# Side-chain changes in a minibinder against a DUF2383 protein

The target was a DUF2383 domain-containing protein from Chitinophaga.

Target sequence: MQLNEKLLEALNDLVRINRDRVEGYRKAIDQTDDADLKALFQRMAEESNTYIEQLNKLLIESGEETQGQSTIYGKIYRTWMDVKATFSGHDRHSILSACEYGEAAAQRTYEEILRSSIPMPYSVRELIANQKGALRGSRETVRTYRDLEKIPH

Starting minibinder sequence: EDYFDFDDDDEGREELRDALRRFRENGNDPDVIRRLLRILRRIIRAVRREIRELRRRQRAGGSPRPSPQEEFLAALLREFEEPYARVYNRLNQ

All structures and outcomes described here were computed predictions, and none was tested by experiment.

## The contacts of binder helices 2 and 3

Once E53R+A75P was introduced, the design became a tighter predicted binder. In binder helix 2, Glu53 had made no steady target contact, whereas Arg53 hydrogen-bonded to target Tyr73. In helix 3, Pro75 packed against target Tyr101, replacing a backbone hydrogen bond from Ala75. Binder Glu50 and Phe72 also gained contact with target Tyr73, while binder Arg17 lost its salt bridge to target Asp82. Fuller engagement of the tyrosines may have helped, but neither change could take the credit alone. This variant became the parent sequence.

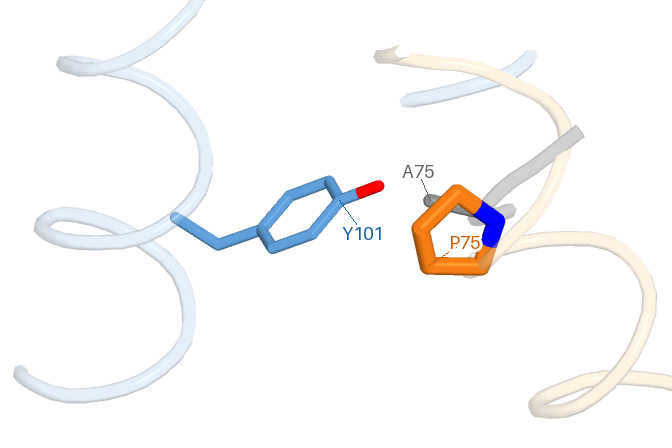
A75P is shown beside target Tyr101, with the old side chain in gray, the new one in orange and the target residue in blue. These views use one predicted model apiece and draw its polar contacts as dashes; a bond that most other predictions lack is treated as absent in the text.

Under P68S+R86E, the modelled interface became neither stronger nor weaker. Binder Pro68, in helix 3, had rested against target Glu112; serine hydrogen-bonded to that residue and touched target Arg108. Farther along the helix, binder Glu86 lay against target Phe87, which Arg86 had only grazed. The added contacts brought no net benefit, and the pair was not kept.

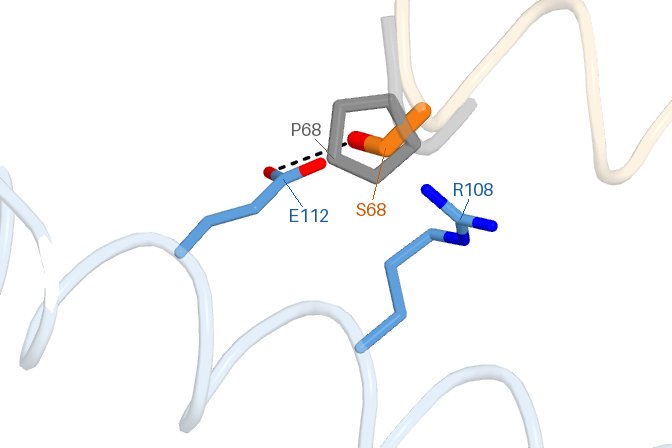
P68S is shown with target Arg108 and Glu112.

L73F in the binder gave what was predicted to be a far poorer binder than the parent sequence. Both leucine and phenylalanine at this helix 3 position packed against target Tyr73 and Ile76, so the contacts alone did not explain the drop. Possibly a space suited to branched leucine could not comfortably hold a larger, rigid ring. Leucine stayed.

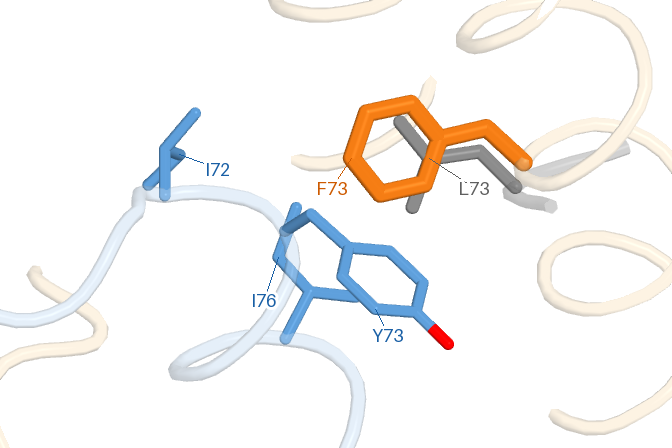
L73F is shown among target Ile72, Tyr73 and Ile76.

The computed affinity of the R57M variant, set against the parent sequence, came out even. Neither arginine nor methionine at this helix 2 position held a steady contact with the target, which probably explained why removing the charge mattered so little. The change was set aside.

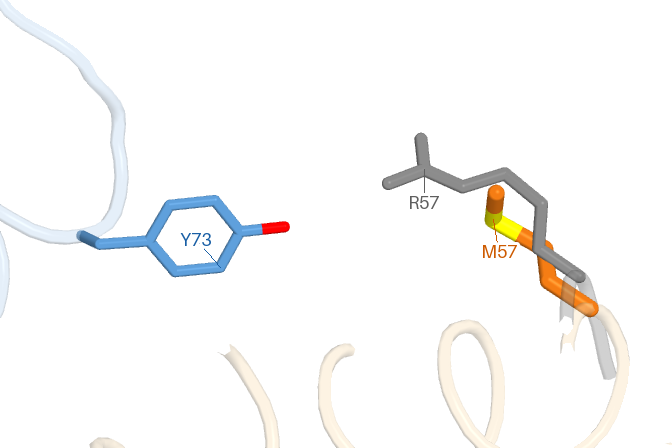
R57M is shown with target Tyr73.

For E79G, the prediction was stronger binding. Binder Glu79, in helix 3, had lain against target Trp80, while glycine only brushed target Trp80 and Val83. Holding a carboxylate against a largely nonpolar surface can cost it favorable contacts with water, so removing the side chain may have relieved that penalty or eased crowding. E79G joined E53R+A75P in the parent sequence.

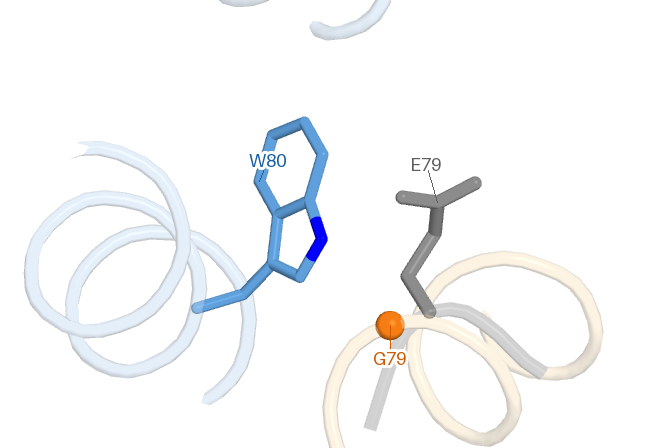
E79G is shown beside target Trp80.

## The binder's N-terminal loop and the surface around target Tyr73

With E50N introduced, the design was predicted to bind neither more tightly nor more weakly. Binder Glu50, in helix 2, had both packed against target Tyr73 and hydrogen-bonded to it. The shorter, neutral asparagine made only glancing contact with target Ile72 and Ile76. The hydrogen bond therefore appeared dispensable, though the parent sequence kept its glutamate.

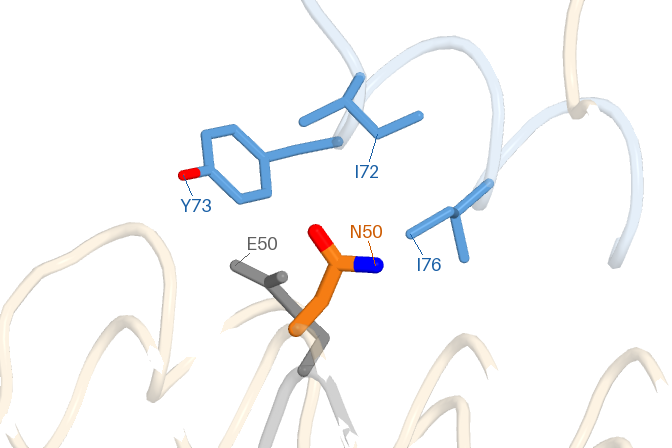
E50N is shown with target Ile72, Tyr73 and Ile76.

Under F6L+Q69H, the predicted strength of the interface stayed about the same. Phe6, in the binder's loop, had covered target Ile72, Lys75, Ile76 and Thr79; leucine made just a backbone hydrogen bond to target Lys75. Binder Phe4 moved onto much of the vacated patch, perhaps compensating. In helix 3, binder His69 touched target Tyr73 as glutamine had. Neither change was carried forward.

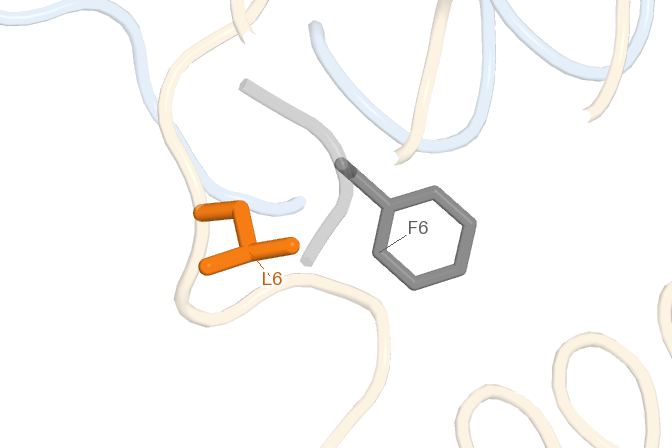
F6L is shown with the old binder laid onto the new pose and no target residue near enough to draw.

L54H+Q69S yielded a poorer predicted binder than the parent sequence. Binder Leu54, in helix 2, had packed against target Tyr73, and histidine hydrogen-bonded to it instead. Binder Ser69 kept the contact that glutamine had made with the same ring, while binder Glu50 shifted from target Tyr73 to Ile72. Thinner packing around the tyrosine may have contributed, but the effects of the two changes could not be separated. Both were discarded.

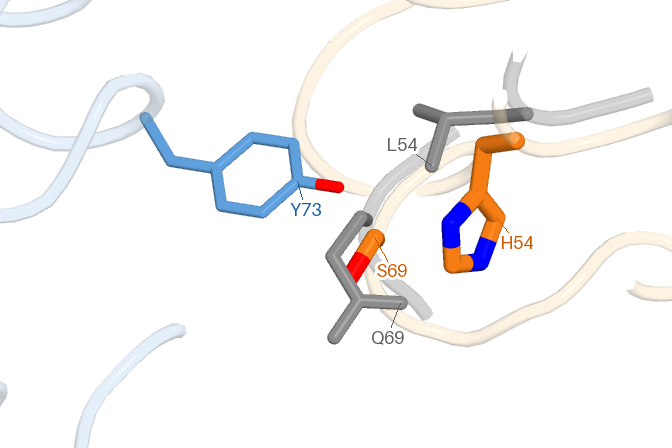
L54H+Q69S is shown around target Tyr73.

In modelled affinity, the F6E+R13I variant came out level with the parent sequence. Binder Arg13, in helix 1, had hydrogen-bonded to target Thr79 and formed a salt bridge with target Asp82. Neither Ile13 nor Glu6 in the binder made a steady contact, and binder Asp8 lost its salt bridge to target Arg78. Two things may have offset these losses: binder Phe4 again stood in for Phe6, and a positive charge near target Lys27 was gone. The parent sequence was unchanged.

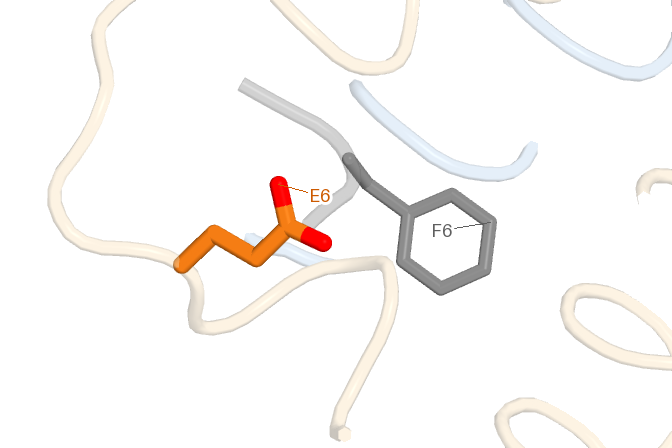
F6E is shown with the old binder overlaid on the new pose and no target residue within drawing distance.

According to the prediction, F6M+Q69P made no difference to binding. Binder Met6 formed a backbone hydrogen bond to target Lys75, and binder Phe4 took over most of the old Phe6 patch. Binder Pro69 leaned on target Arg108, whereas glutamine had touched target Tyr73. The pair was not adopted, but it again suggested that a flexible loop can rearrange to keep a hydrophobic surface covered.

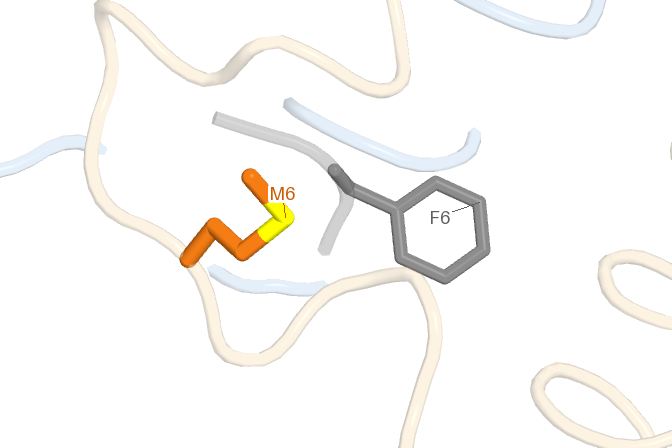
F6M is shown with the old binder placed on the new pose, too far from any target residue for one to be drawn.

Once R57L was introduced, the binder's expected grip became neither tighter nor looser. In the current parent sequence, binder Arg57 just grazed target Tyr73. Leucine made no steady contact, and binder Leu54 also slipped off that ring. As with methionine, a hydrophobic side chain here seemed to find nothing useful to bury, and arginine remained.

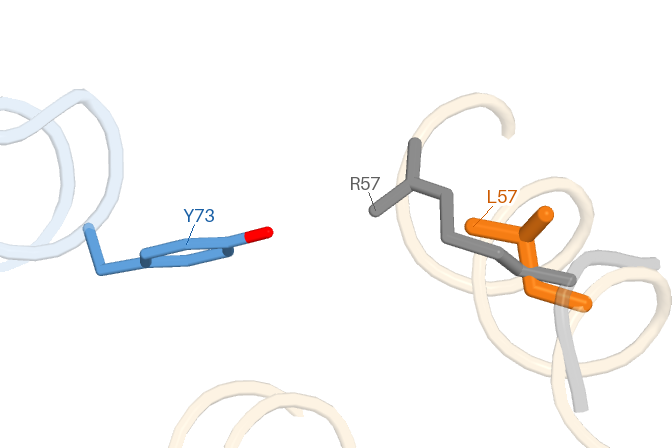
R57L is shown with target Tyr73.

Under L54D, the computed interface was about as strong as before. Aspartate exchanged leucine's packing against target Tyr73 for a hydrogen bond. Binder Glu50 let go of that tyrosine, while binder Arg57 gained a hydrogen bond to it. Polar partners could apparently replace the packing, so losing leucine was not in itself enough to explain the L54H+Q69S result. L54D was not kept.

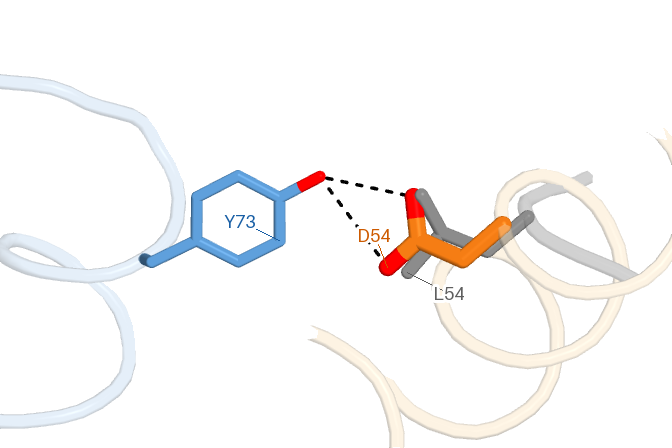
L54D is shown beside target Tyr73.

## The target surface around Trp80, Thr86 and Tyr101

F23D left the binder on par with the parent sequence in predicted affinity. Binder Phe23, in helix 1, had packed against target Phe87, which aspartate scarcely reached. Binder Arg24 lost its hydrogen bond to target Thr86, while binder Arg17 regained its salt bridge to target Asp82. Either the aromatic contact contributed little or the salt bridge made up for it. Phenylalanine was retained.

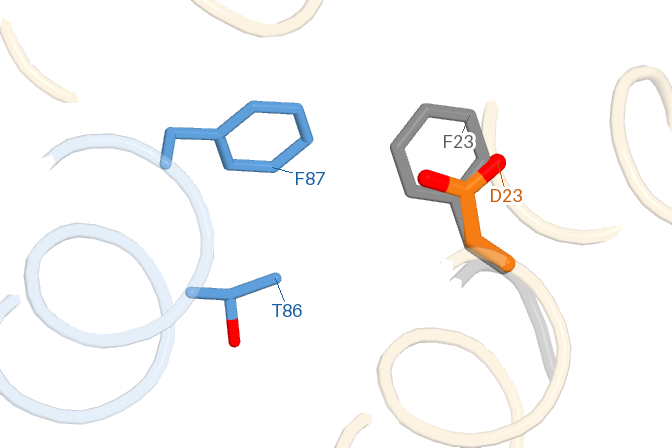
F23D is shown with target Thr86 and Phe87.

The predicted affinity of the R24F+F80Y variant matched that of the parent sequence. Binder Phe24 lost the hold that arginine had on target Thr86. In helix 3, binder Tyr80 preserved phenylalanine's packing against target Thr79, Trp80 and Val83, and added hydrogen bonding to the backbone of target Ile76 and Trp80. Gains and losses may have cancelled, or both may have been small. The pair was set aside.

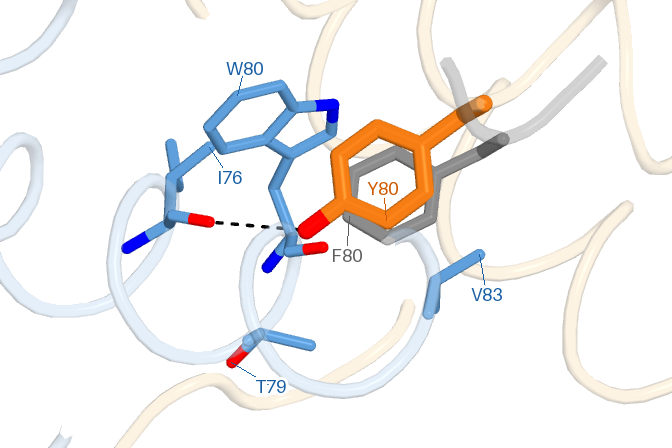
F80Y is shown among target Ile76, Thr79, Trp80 and Val83.

As modelled, R24M+L76M made binding no different. Binder Met24 still touched target Thr86, without arginine's hydrogen bond. In helix 3, binder Met76 kept leucine's contacts with target Tyr77, Trp80 and Tyr101 and also reached target Ile76. Flexible, nonpolar methionine seemed compatible with this aromatic cluster, but the pair offered no advantage and was not carried forward.

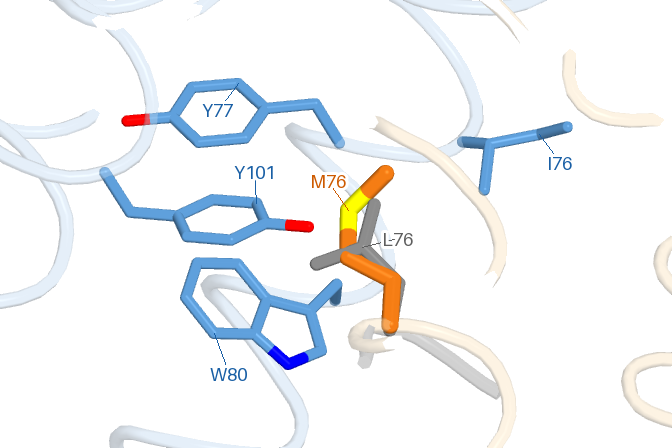
L76M is shown with target Ile76, Tyr77, Trp80 and Tyr101.

With F6Y+R24I in place, the design was neither a tighter nor a weaker predicted binder. Although aromatic, binder Tyr6 did not inherit phenylalanine's packing. It made a backbone hydrogen bond to target Lys75, leaving binder Phe4 to cover target Ile72, Lys75 and Ile76. Binder Ile24 rested on target Thr86 without the hydrogen bond, which again looked expendable. The parent sequence stayed as it was.

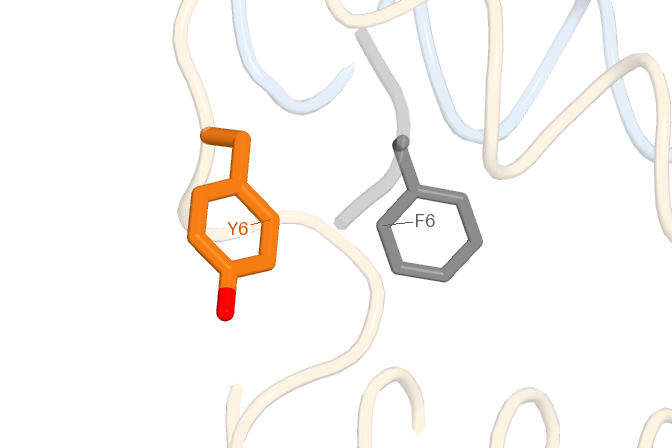
F6Y is shown with the old binder superimposed on the new pose and no target residue close enough to appear.

Under L20V+F80Y, the modelled interface became weaker. Binder Leu20, in helix 1, had spanned target Asp82, Val83 and Thr86, but the shorter valine reached only the threonine. Binder Tyr80 made the same contacts as in R24F+F80Y, while binder Asp8 and Arg13 lost their holds on target Arg78 and Thr79, respectively. Since tyrosine had been tolerated before, L20V was the likelier cause, although no variant isolated it. Both changes were dropped.

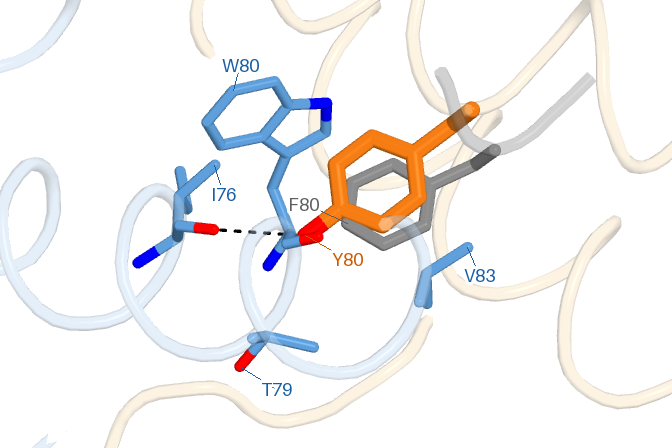
F80Y is shown in this variant with target Ile76, Thr79, Trp80 and Val83.

P75M produced what was expected to be a far poorer binder than the parent sequence. Methionine packed against target Tyr101, as proline had, but binder Phe72 lost its backbone hydrogen bond to that residue, and binder Glu50 came away from target Tyr73. New contacts from binder Phe80 to target Ile76 and from binder Arg86 to target Phe87 did not rescue it. Compact, rigid proline may have seated helix 3 in a way that the long side chain disturbed. Proline stayed.

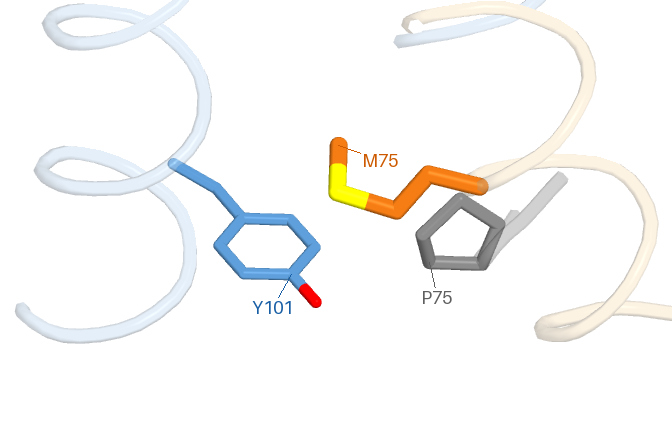
P75M is shown beside target Tyr101.

## The interface as a whole

The best design carried E53R+A75P+E79G. It was predicted to bind far better than the starting design, and its interface was modelled with confidence.

Final sequence: EDYFDFDDDDEGREELRDALRRFRENGNDPDVIRRLLRILRRIIRAVRREIRRLRRRQRAGGSPRPSPQEEFLAPLLRGFEEPYARVYNRLNQ

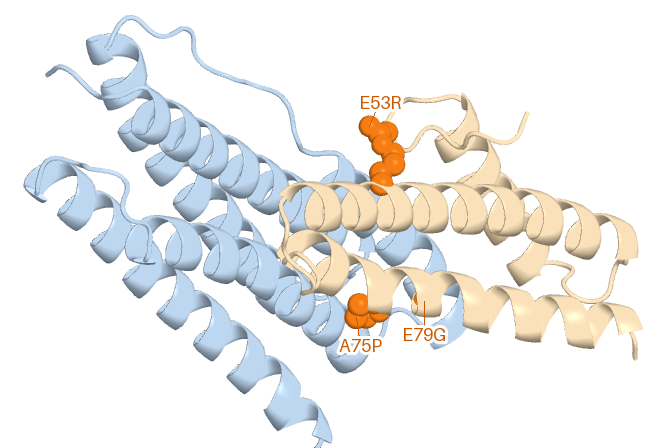
The whole final complex is shown with the target in pale blue, the binder in pale orange and the side chains that differ from the start as orange spheres.

The predictions favored a hydrophobic core built on binder helix 3. There, aromatic Phe72 and Phe80 and aliphatic Leu73 and Leu76 covered a target surface formed largely by Tyr73, Ile76, Tyr77, Trp80 and Tyr101. Binder Leu16, Leu20, Leu40, Pro83 and Val87 extended the nonpolar cover over target Val83 and Phe87, although most of these were never varied. Beside the core, compact residues were favored: proline at binder position 75, and glycine in place of glutamate at 79. Binder Arg53 was never tried alone, and its hydrogen bond did not persist in the final model.

The predictions argued most strongly against phenylalanine at binder position 73 and methionine at 75, and also against the pairs L54H+Q69S and L20V+F80Y. Binder positions 23, 24, 50 and 57 were more forgiving, as was position 6 with Phe4 available to take its place. Extra hydrogen bonds often brought no predicted gain; what the models appeared to favor was a close, uncrowded nonpolar fit around the target's aromatic rings.